The target here is a methyltransferase FkbM domain-containing protein from Bacteroidota, possibly one domain of a longer chain: MSLIKRKVLNKMAFWISYVKLIPILRKIDSSSFIIDCGANIGDICALFLTKNASIIAFEPDPMAYKLLVDRFEGNPNITCHNKAVSDEDCTAKLYFHTEQHQNSHSAYTVSSSIVKNKVNINSLNSIEVEAVDLDRYISNLNRWVDILKMDVEGAEIDILEKMIQNKTYQNIGLILVETHETKIPGHHKKVAAIKATIDKLKIKNIKLNWI

The binder is a 65-residue minibinder, and its starting sequence is: VSVEDMTADEILLVIRAMAERYVREHGRQPDELTDLLRRAEAAARAGDPEEARRVFYELLEFIAR

Here is the predicted structure of the unmutated complex.
């Protein structure tokens, strides 16, 4: 595939994600409360802010986090945390290529991920980041959450399992989960198991394949 | 939902997001991009989703070149 065709396909995939958000945005207004886990540089947050929704955003990558905060400086509707989310409060490793983190701000936001199971990849570097128990965090808010978006590359299934066990999903209007990371051993089995649980319990507000 | 099912206002929202990202990536807003935005805004005021869709695809071509 030529570089030009790859660039066109990447741009189309991104805008298709925006189009998929339109039906959701139809239901959002200034009373809406959004939690965005894996906010990156805030492209999705920006869409919800056009509706004056309130947002809590989590972004563990310090470089992406700085861009996120700078983008929305002075906006009272968004609060940003330089933390990952997980099924427990912990320290997690965030993996990236060295060049991305040191010298290319735009590049690091694409390649950063949290991986709990290590692979032997000599080109990868990591930093330690604080991770928040998302289930506990949401439960302690004592507040209805209209949308929870999770793009957290590896932690999503463990978080969902805990939220289902504790029934935390019942206090959330819509849960959107990206499960596109396929390089984690056993991930397909975990996705299949959680899908079966969701179907058995007739849970209607968790969307695992919205991409 | 596809672009074919969107109102002109909804298509304008996407077009504005596309333009904002272009400016962030390239550091400027070329006249052609400004003209596309003006057409999309006029299409939204007119309630003309067909024209808004034409602008959306023209913007995709502009971004891709």
């Amino acid at each position: 595939m030529s570089l030009i065709k790859r660039k066109v396909l990447n741009k189309m995939a991104f805008w298709i994600s925006y189009v998929k958000l339109i039906p959701i945005l139809r239901k959002i207004d200034s009373s809406s409360f959004i939690i965005d886990c894996g906010a990156n540089i805030g492209d999705i947050c920006a869409l919800f802010l056009t509706k004056n929704a309130s947002i809590i955003a989590f972004e563990p990558d310090p470089m992406a986090y700085k861009l996120l905060v700078d983008r929305f400086e002075g906006n009272p509707n968004i609060t940003c945390h330089n933390k990952a989310v997980s099924d427990e409060d912990c320290t997690a490793k965030l993996y990236f290529h060295t060049e991305q983190h040191q010298n290319s701000h735009s590049a690091y936001t694409v390649s950063s991920s949290i991986v709990k199971n290590k692979v032997n990849i000599n080109s990868l570097n990591s930093i330690e980041v604080e991770a928040v128990d998302l289930d506990r965090y949401i439960s302690n808010l004592n507040r209805w959450v209209d949308i929870l978006k999770m793009d957290v590359e590896g932690a999503e299934i463990d978080i969902l399992e805990k939220m289902i066990q504790n029934k935390t999903y019942q206090n959330i209007g819509l849960i959107l989960v990206e499960t596109h990371e396929t390089k984690i051993p056993g991930h397909h089995k975990k996705v299949a198991a959680i899908k079966a649980t969701i179907d058995k319990l007739k849970i209607k507000n968790i969307k695992l394949n919205w991409i | 939902v596809s672009v074919e099912d969107m109102t002109a206002d909804e298509i304008l929202l996407v077009i504005r997001a596309m333009a904002e990202r272009y400016v962030r990536e390239h550091g400027r807003q070329p006249d052609e991009l400004t003209d596309l935005l003006r057409r999309a805004e006029a299409a939204a005021r007119a309630g003309d989703p067909e024209e808004a869709r034409r602008v959306f695809y023209e913007l995709l071509e502009f971004i891709a070149r």

The binder's first helix does most of the work. Its Leu13, Val14, Ala17 and Met18 lie against target helices, touching Thr50, Ile22, Tyr18 and Trp15 in turn. Around them sit charged partners: binder Glu10 pairs with target Arg26, Glu20 with Arg71, and both Arg21 and Arg24 with Asp43. Binder Val1 and Met6, in the leading loop, reach target Pro23, Val19 and Ile22, while Ile63 in the third helix touches Lys11. The structures are computer models, and whether each mutation strengthens, weakens or maintains binding is likewise a computed judgment, not a measurement.

What if a small side chain at the center of helix 1 becomes a larger, aromatic one? The first mutant combines A17H with R28Y. Ala17 touches only target Tyr18, and Arg28, in a loop, has no steady target contact. The result is a predicted gain, and both mutations carry forward into the new parent sequence. His17 keeps Tyr18 and adds target Ala46 and Leu47, while Tyr28 still touches nothing steadily. The larger side chain at 17 probably helps by covering more of the target, though the pair was tested together.

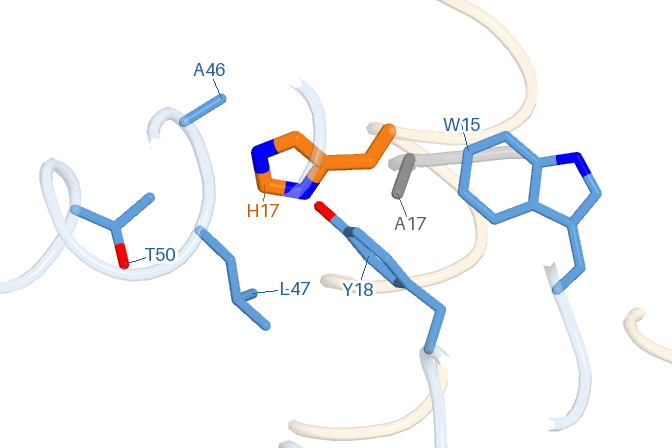
Binder mutation A17H, with the old side chain in gray, the new one in orange and target residues Trp15, Tyr18, Ala46, Leu47 and Thr50 in blue. Here and below, any dashes link polar atoms that lie close in one sampled model; the description keeps to bonds found in a majority of the models.

Can a greasy residue in helix 3 give way to a charged one? L60K is a single mutation, so its effect can be read directly. Leu60 lies against target Met12, Trp15 and Ile16. The swap is predicted to be helpful, and Lys60 joins the parent sequence. It keeps only Trp15 of those three contacts. Lysine's long carbon chain can still rest on an aromatic ring while its charge stays in water, which may be why losing the other two is affordable.

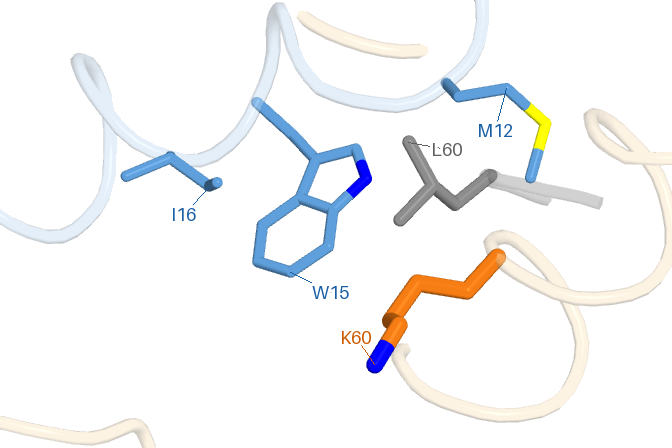
Binder mutation L60K beside target residues Met12, Trp15 and Ile16.

How much do the exact lengths of the charged side chains matter? This mutant carries E20D and R21K, which preserve charge, plus D5G in the loop. Glu20 pairs with target Arg71; Arg21 pairs with Asp43 and packs on Phe14; Asp5 makes a hydrogen bond to Arg26 through its backbone. Together they bring a large predicted loss, and the parent sequence stands. The model no longer places the binder confidently, so there are no new contacts to interpret. Shorter Asp20 may reach Arg71 less well, but the three mutations cannot be separated.

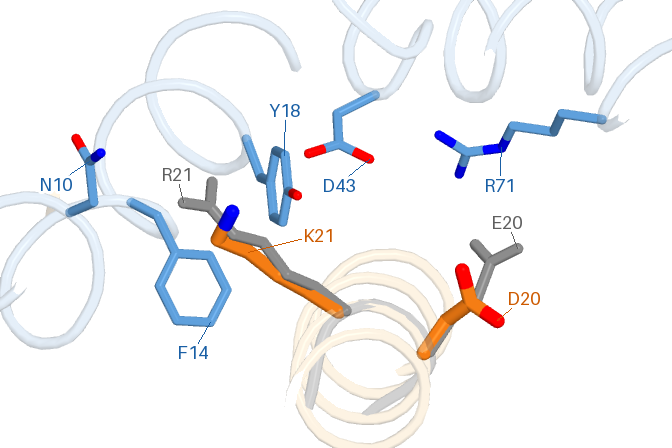
Binder mutations R21K and E20D, laid onto the parent's pose, near target residues Asn10, Phe14, Tyr18, Asp43 and Arg71.

Does the leading loop have room for a different set of side chains? V1M and D5Q change it, while E25D and Y57A alter helix positions with no steady target contact. Val1 packs on target Pro23, and Asp5 offers its backbone hydrogen bond to Arg26. This combination is predicted to be helpful, and all four mutations enter the parent sequence. Met1 holds Pro23 and also reaches Arg26; Gln5 keeps the backbone bond. Methionine's greater length plausibly explains the added contact, though not necessarily the whole gain.

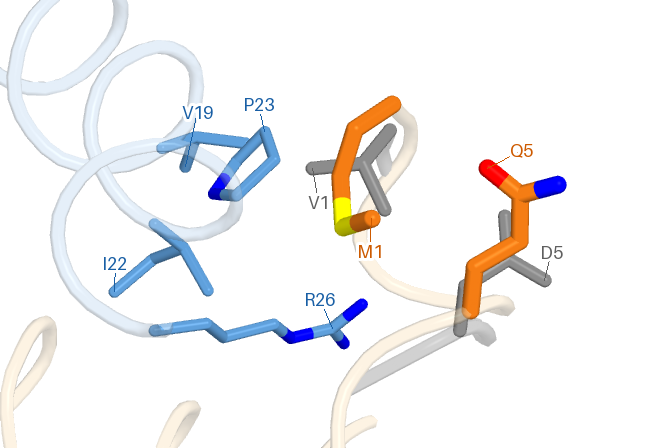
Binder mutations V1M and D5Q near target residues Val19, Ile22, Pro23 and Arg26.

Do residues facing away from the target matter? A19G in helix 1 and E41D in helix 2 both replace residues without steady target contacts. The pair is predicted to be harmless, with binding about level, and the parent sequence is kept. Neither new residue touches the target. Some neighboring contacts shift: His17 gains Phe14, Trp15 and Asp43 but loses Leu47. With no direct contact changed at either site, a near-neutral result is unsurprising.

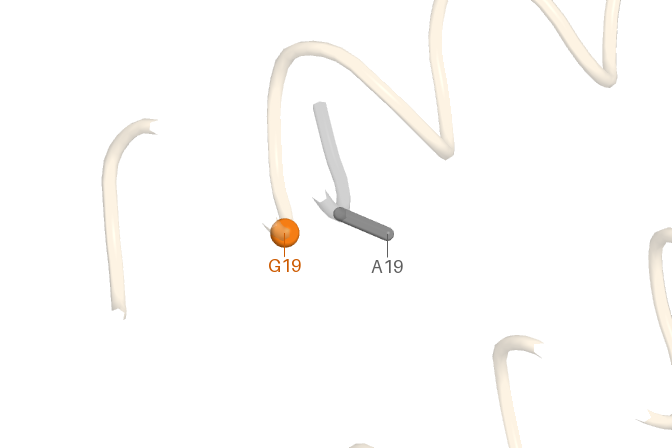
Binder mutation A19G, with no target residue close enough to be drawn.

What happens when side chains at the loop and the start of helix 1 are trimmed? M1A and E10S do that, and A64I enlarges a residue in helix 3 that has no steady target contact. Met1 packs on target Pro23 and Arg26, while Glu10 packs on Ile22 and forms a salt bridge with Arg26. The trio is predicted to be severely harmful, so the parent sequence remains. The complex is no longer modelled with confidence. Serine has no charge to offer Arg26, a likely contributor, but blame cannot be assigned to one mutation.

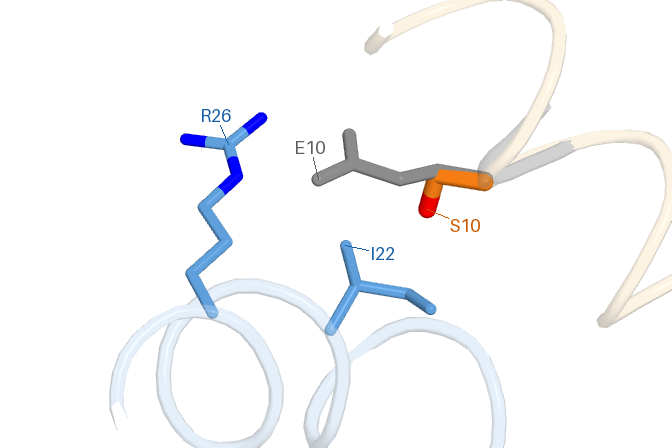
Binder mutation E10S, laid onto the parent's pose, near target residues Ile22 and Arg26.

Can added bulk at one end of the interface make up for less grease at the middle? L13T shrinks a residue that packs on target Leu47 and Thr50, and I63W enlarges one that packs on Phe14. The answer is a clear predicted loss, and neither is kept. Thr13 now only grazes Leu47, whereas Trp63 holds Phe14 and adds Lys11. The smaller, more polar threonine probably costs more greasy contact than tryptophan restores, although the two changes were not tested apart.

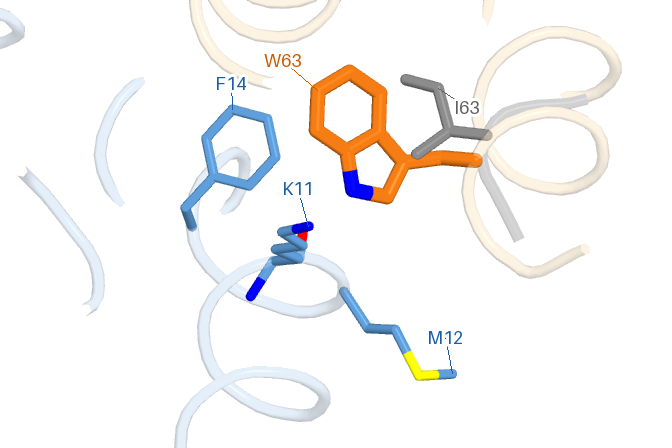
Binder mutation I63W near target residues Lys11, Met12 and Phe14.

What if the charges facing Asp43 are rewritten? Here R21E reverses one and R24Q removes another, alongside M18Q and F56Y. Arg21 and Arg24 both pair with target Asp43, also packing on Phe14 and Ile41 respectively. Met18 touches Phe14, Trp15 and Tyr18, and Phe56 packs on Trp15. Binding is predicted to drop sharply, and the parent sequence holds its place. No reliable arrangement of the complex emerges. Glu21 would put a negative charge near a negative aspartate, a probable part of the problem among four simultaneous changes.

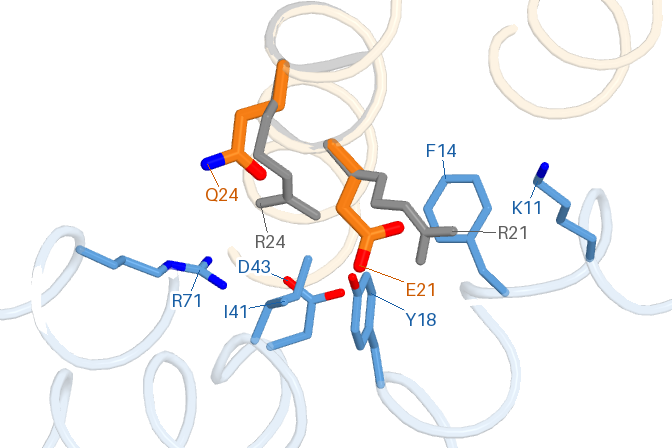
Binder mutations R24Q and R21E, laid onto the parent's pose, near target residues Lys11, Phe14, Tyr18, Ile41, Asp43 and Arg71.

Could helix 1 work with a proline, a larger aromatic and a missing charge? E10P, M18F and R21A test this together. Glu10 pairs with target Arg26 and packs on Ile22; Met18 covers Phe14, Trp15 and Tyr18; Arg21 packs on Phe14 and pairs with Asp43. The mutant suffers a large predicted loss and is set aside. Its pose is too uncertain to reveal contacts. Two of the mutations delete charges that had partners, which likely hurts, but the effect of M18F stays hidden.

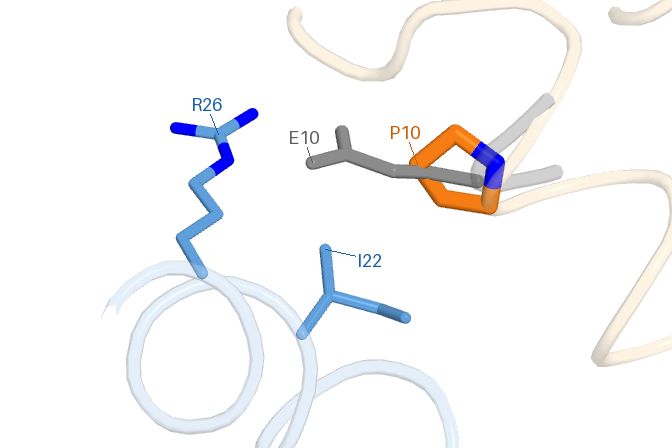
Binder mutation E10P, laid onto the parent's pose, near target residues Ile22 and Arg26.

Can histidine stand in for an arginine? R24H is paired with V3L. Arg24 packs on target Ile41 and pairs with Asp43, despite sitting close to the like-charged Arg71; Val3 makes only slight contact with Val19. The change is predicted to be strongly harmful, so Arg24 and Val3 stay. This time the binder remains placed: Leu3 still grazes Val19, but His24 packs on Leu67, having lost both Ile41 and Asp43. The missing salt bridge is the likeliest cause.

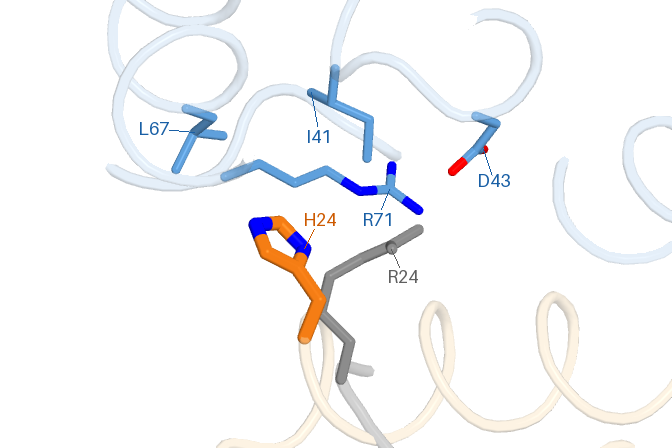
Binder mutation R24H near target residues Ile41, Asp43, Leu67 and Arg71.

How does the greasy strip respond to being resized? M6W adds bulk, V14A and H17G remove it, and V3N turns a marginal contact polar. Met6 packs on target Ile22; Val14 on Tyr18, Val19 and Ile22; His17 on Tyr18 and Leu47; Val3 brushes Val19. Together these mutations produce a large predicted loss, leaving the parent sequence unchanged. The modelled complex loses its confident placement. Smaller side chains at 14 and 17 would cover less of the target, a reasonable partial explanation.

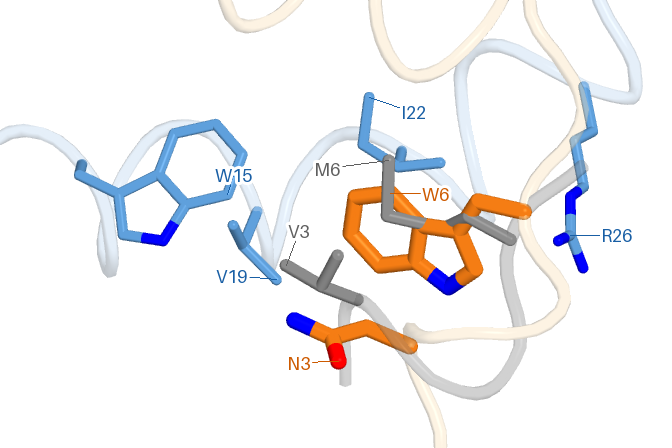
Binder mutations M6W and V3N near target residues Trp15, Val19, Ile22 and Arg26.

Is a long side chain needed at position 18? M18T shortens it, while S2T and L12N change residues with no steady target contact. Met18 packs on target Phe14, Trp15 and Tyr18. This mutant shows a predicted gain, and its three mutations pass into the parent sequence. Thr18 keeps Phe14 and Trp15 but releases Tyr18, and nearby Leu13 loses Thr50. Fewer contacts do not explain an improvement; replacing exposed leucine with polar asparagine at 12 may contribute, but that is unproven.

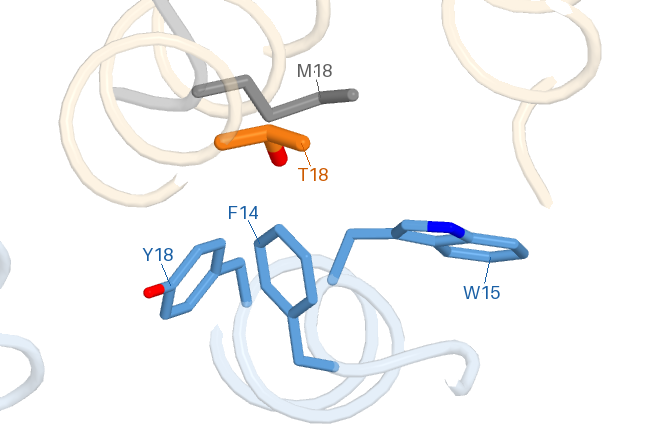
Binder mutation M18T near target residues Phe14, Trp15 and Tyr18.

Can several positions away from the interface change at once? Q29E, E41D and P49A sit in a loop, helix 2 and helix 3, and none of the original residues steadily touches the target. Predicted binding stays about the same, so the parent sequence is retained. The replacements make no steady contacts either, which fits the flat result.

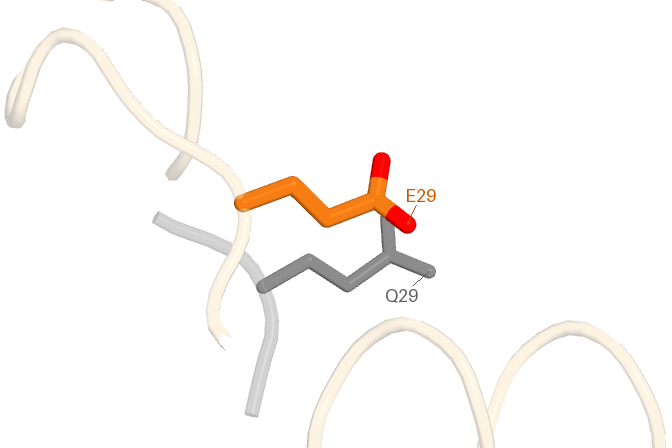
Binder mutation Q29E, with no target residue close enough to be drawn.

What about making an outlying position greasier? H26L does so at the end of helix 1, again with P49A. Neither His26 nor Pro49 has a steady target contact. The mutations are predicted to be harmless but bring no real advantage, and the parent sequence is kept. Leu26 and Ala49 remain out of contact, though Leu13 regains Thr50. Extra grease probably has little to act on where the target is out of reach.

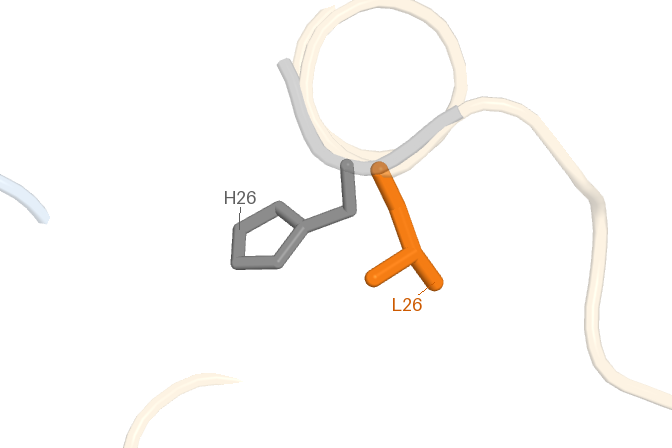
Binder mutation H26L, with no target residue close enough to be drawn.

Can aromatic residues replace a charged contact? E20Y removes the partner of target Arg71, F56Y adds a hydroxyl to a ring packed on Trp15 and Val19, and R65W alters a chain end with no steady contact. The outcome is a severe predicted loss, and none of the three is adopted. Once more, no trustworthy pose remains. Tyrosine lacks glutamate's negative charge, so losing the Arg71 pairing is a plausible factor, though not an isolated one.

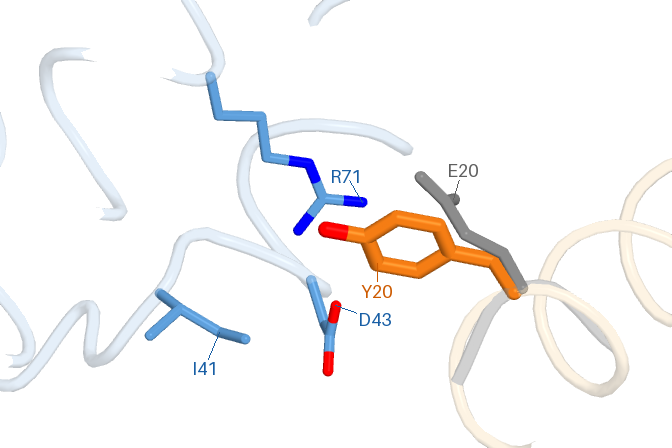
Binder mutation E20Y, laid onto the parent's pose, near target residues Ile41, Asp43 and Arg71.

The best design overall is therefore the parent sequence that gained S2T, L12N and M18T, with a large predicted improvement over the start: MTVEQMTADEINLVIRHTAERYVRDHGYQPDELTDLLRRAEAAARAGDPEEARRVFAELKEFIAR

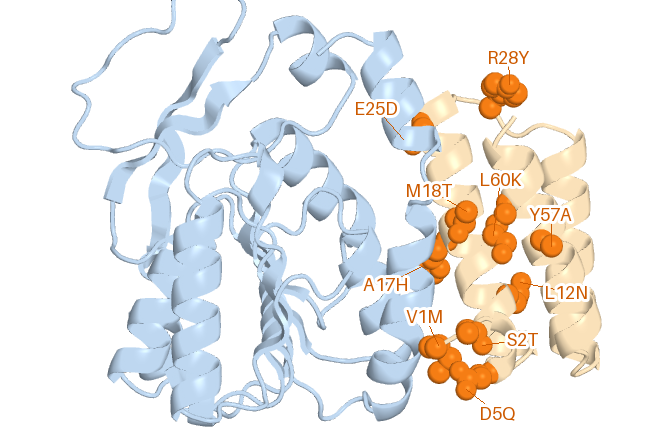
The whole complex, with the target in pale blue, the binder in pale orange and the side chains that differ from the start shown as orange spheres.

The predictions favor a binder whose first helix combines a greasy strip with well-placed charges. Leu13 and Val14 suit target Leu47, Tyr18, Val19 and Ile22, and His17 adds useful breadth; trimming these positions appears only in losing mutants. Position 18 accepts methionine or threonine, while glutamine and phenylalanine fail only in company. Glutamates at 10 and 20 should face Arg26 and Arg71, and arginines at 21 and 24 belong near Asp43. Every replacement tried at those four positions falls in a losing group, with R24H giving the clearest view of a lost salt bridge.

Elsewhere, Met1 and Met6 supply greasy contact with Pro23 and Ile22, and position 5 contributes through its backbone, so glutamine serves as well as aspartate there. Phe56 and Ile63 cover Trp15 and Phe14, and Lys60 is the one favorable change tested alone. Avoid removing or reversing the paired charges and shaving the central greasy contacts. Positions 19, 26, 29, 41 and 49 look tolerant, but the changes tried there offer little predicted benefit.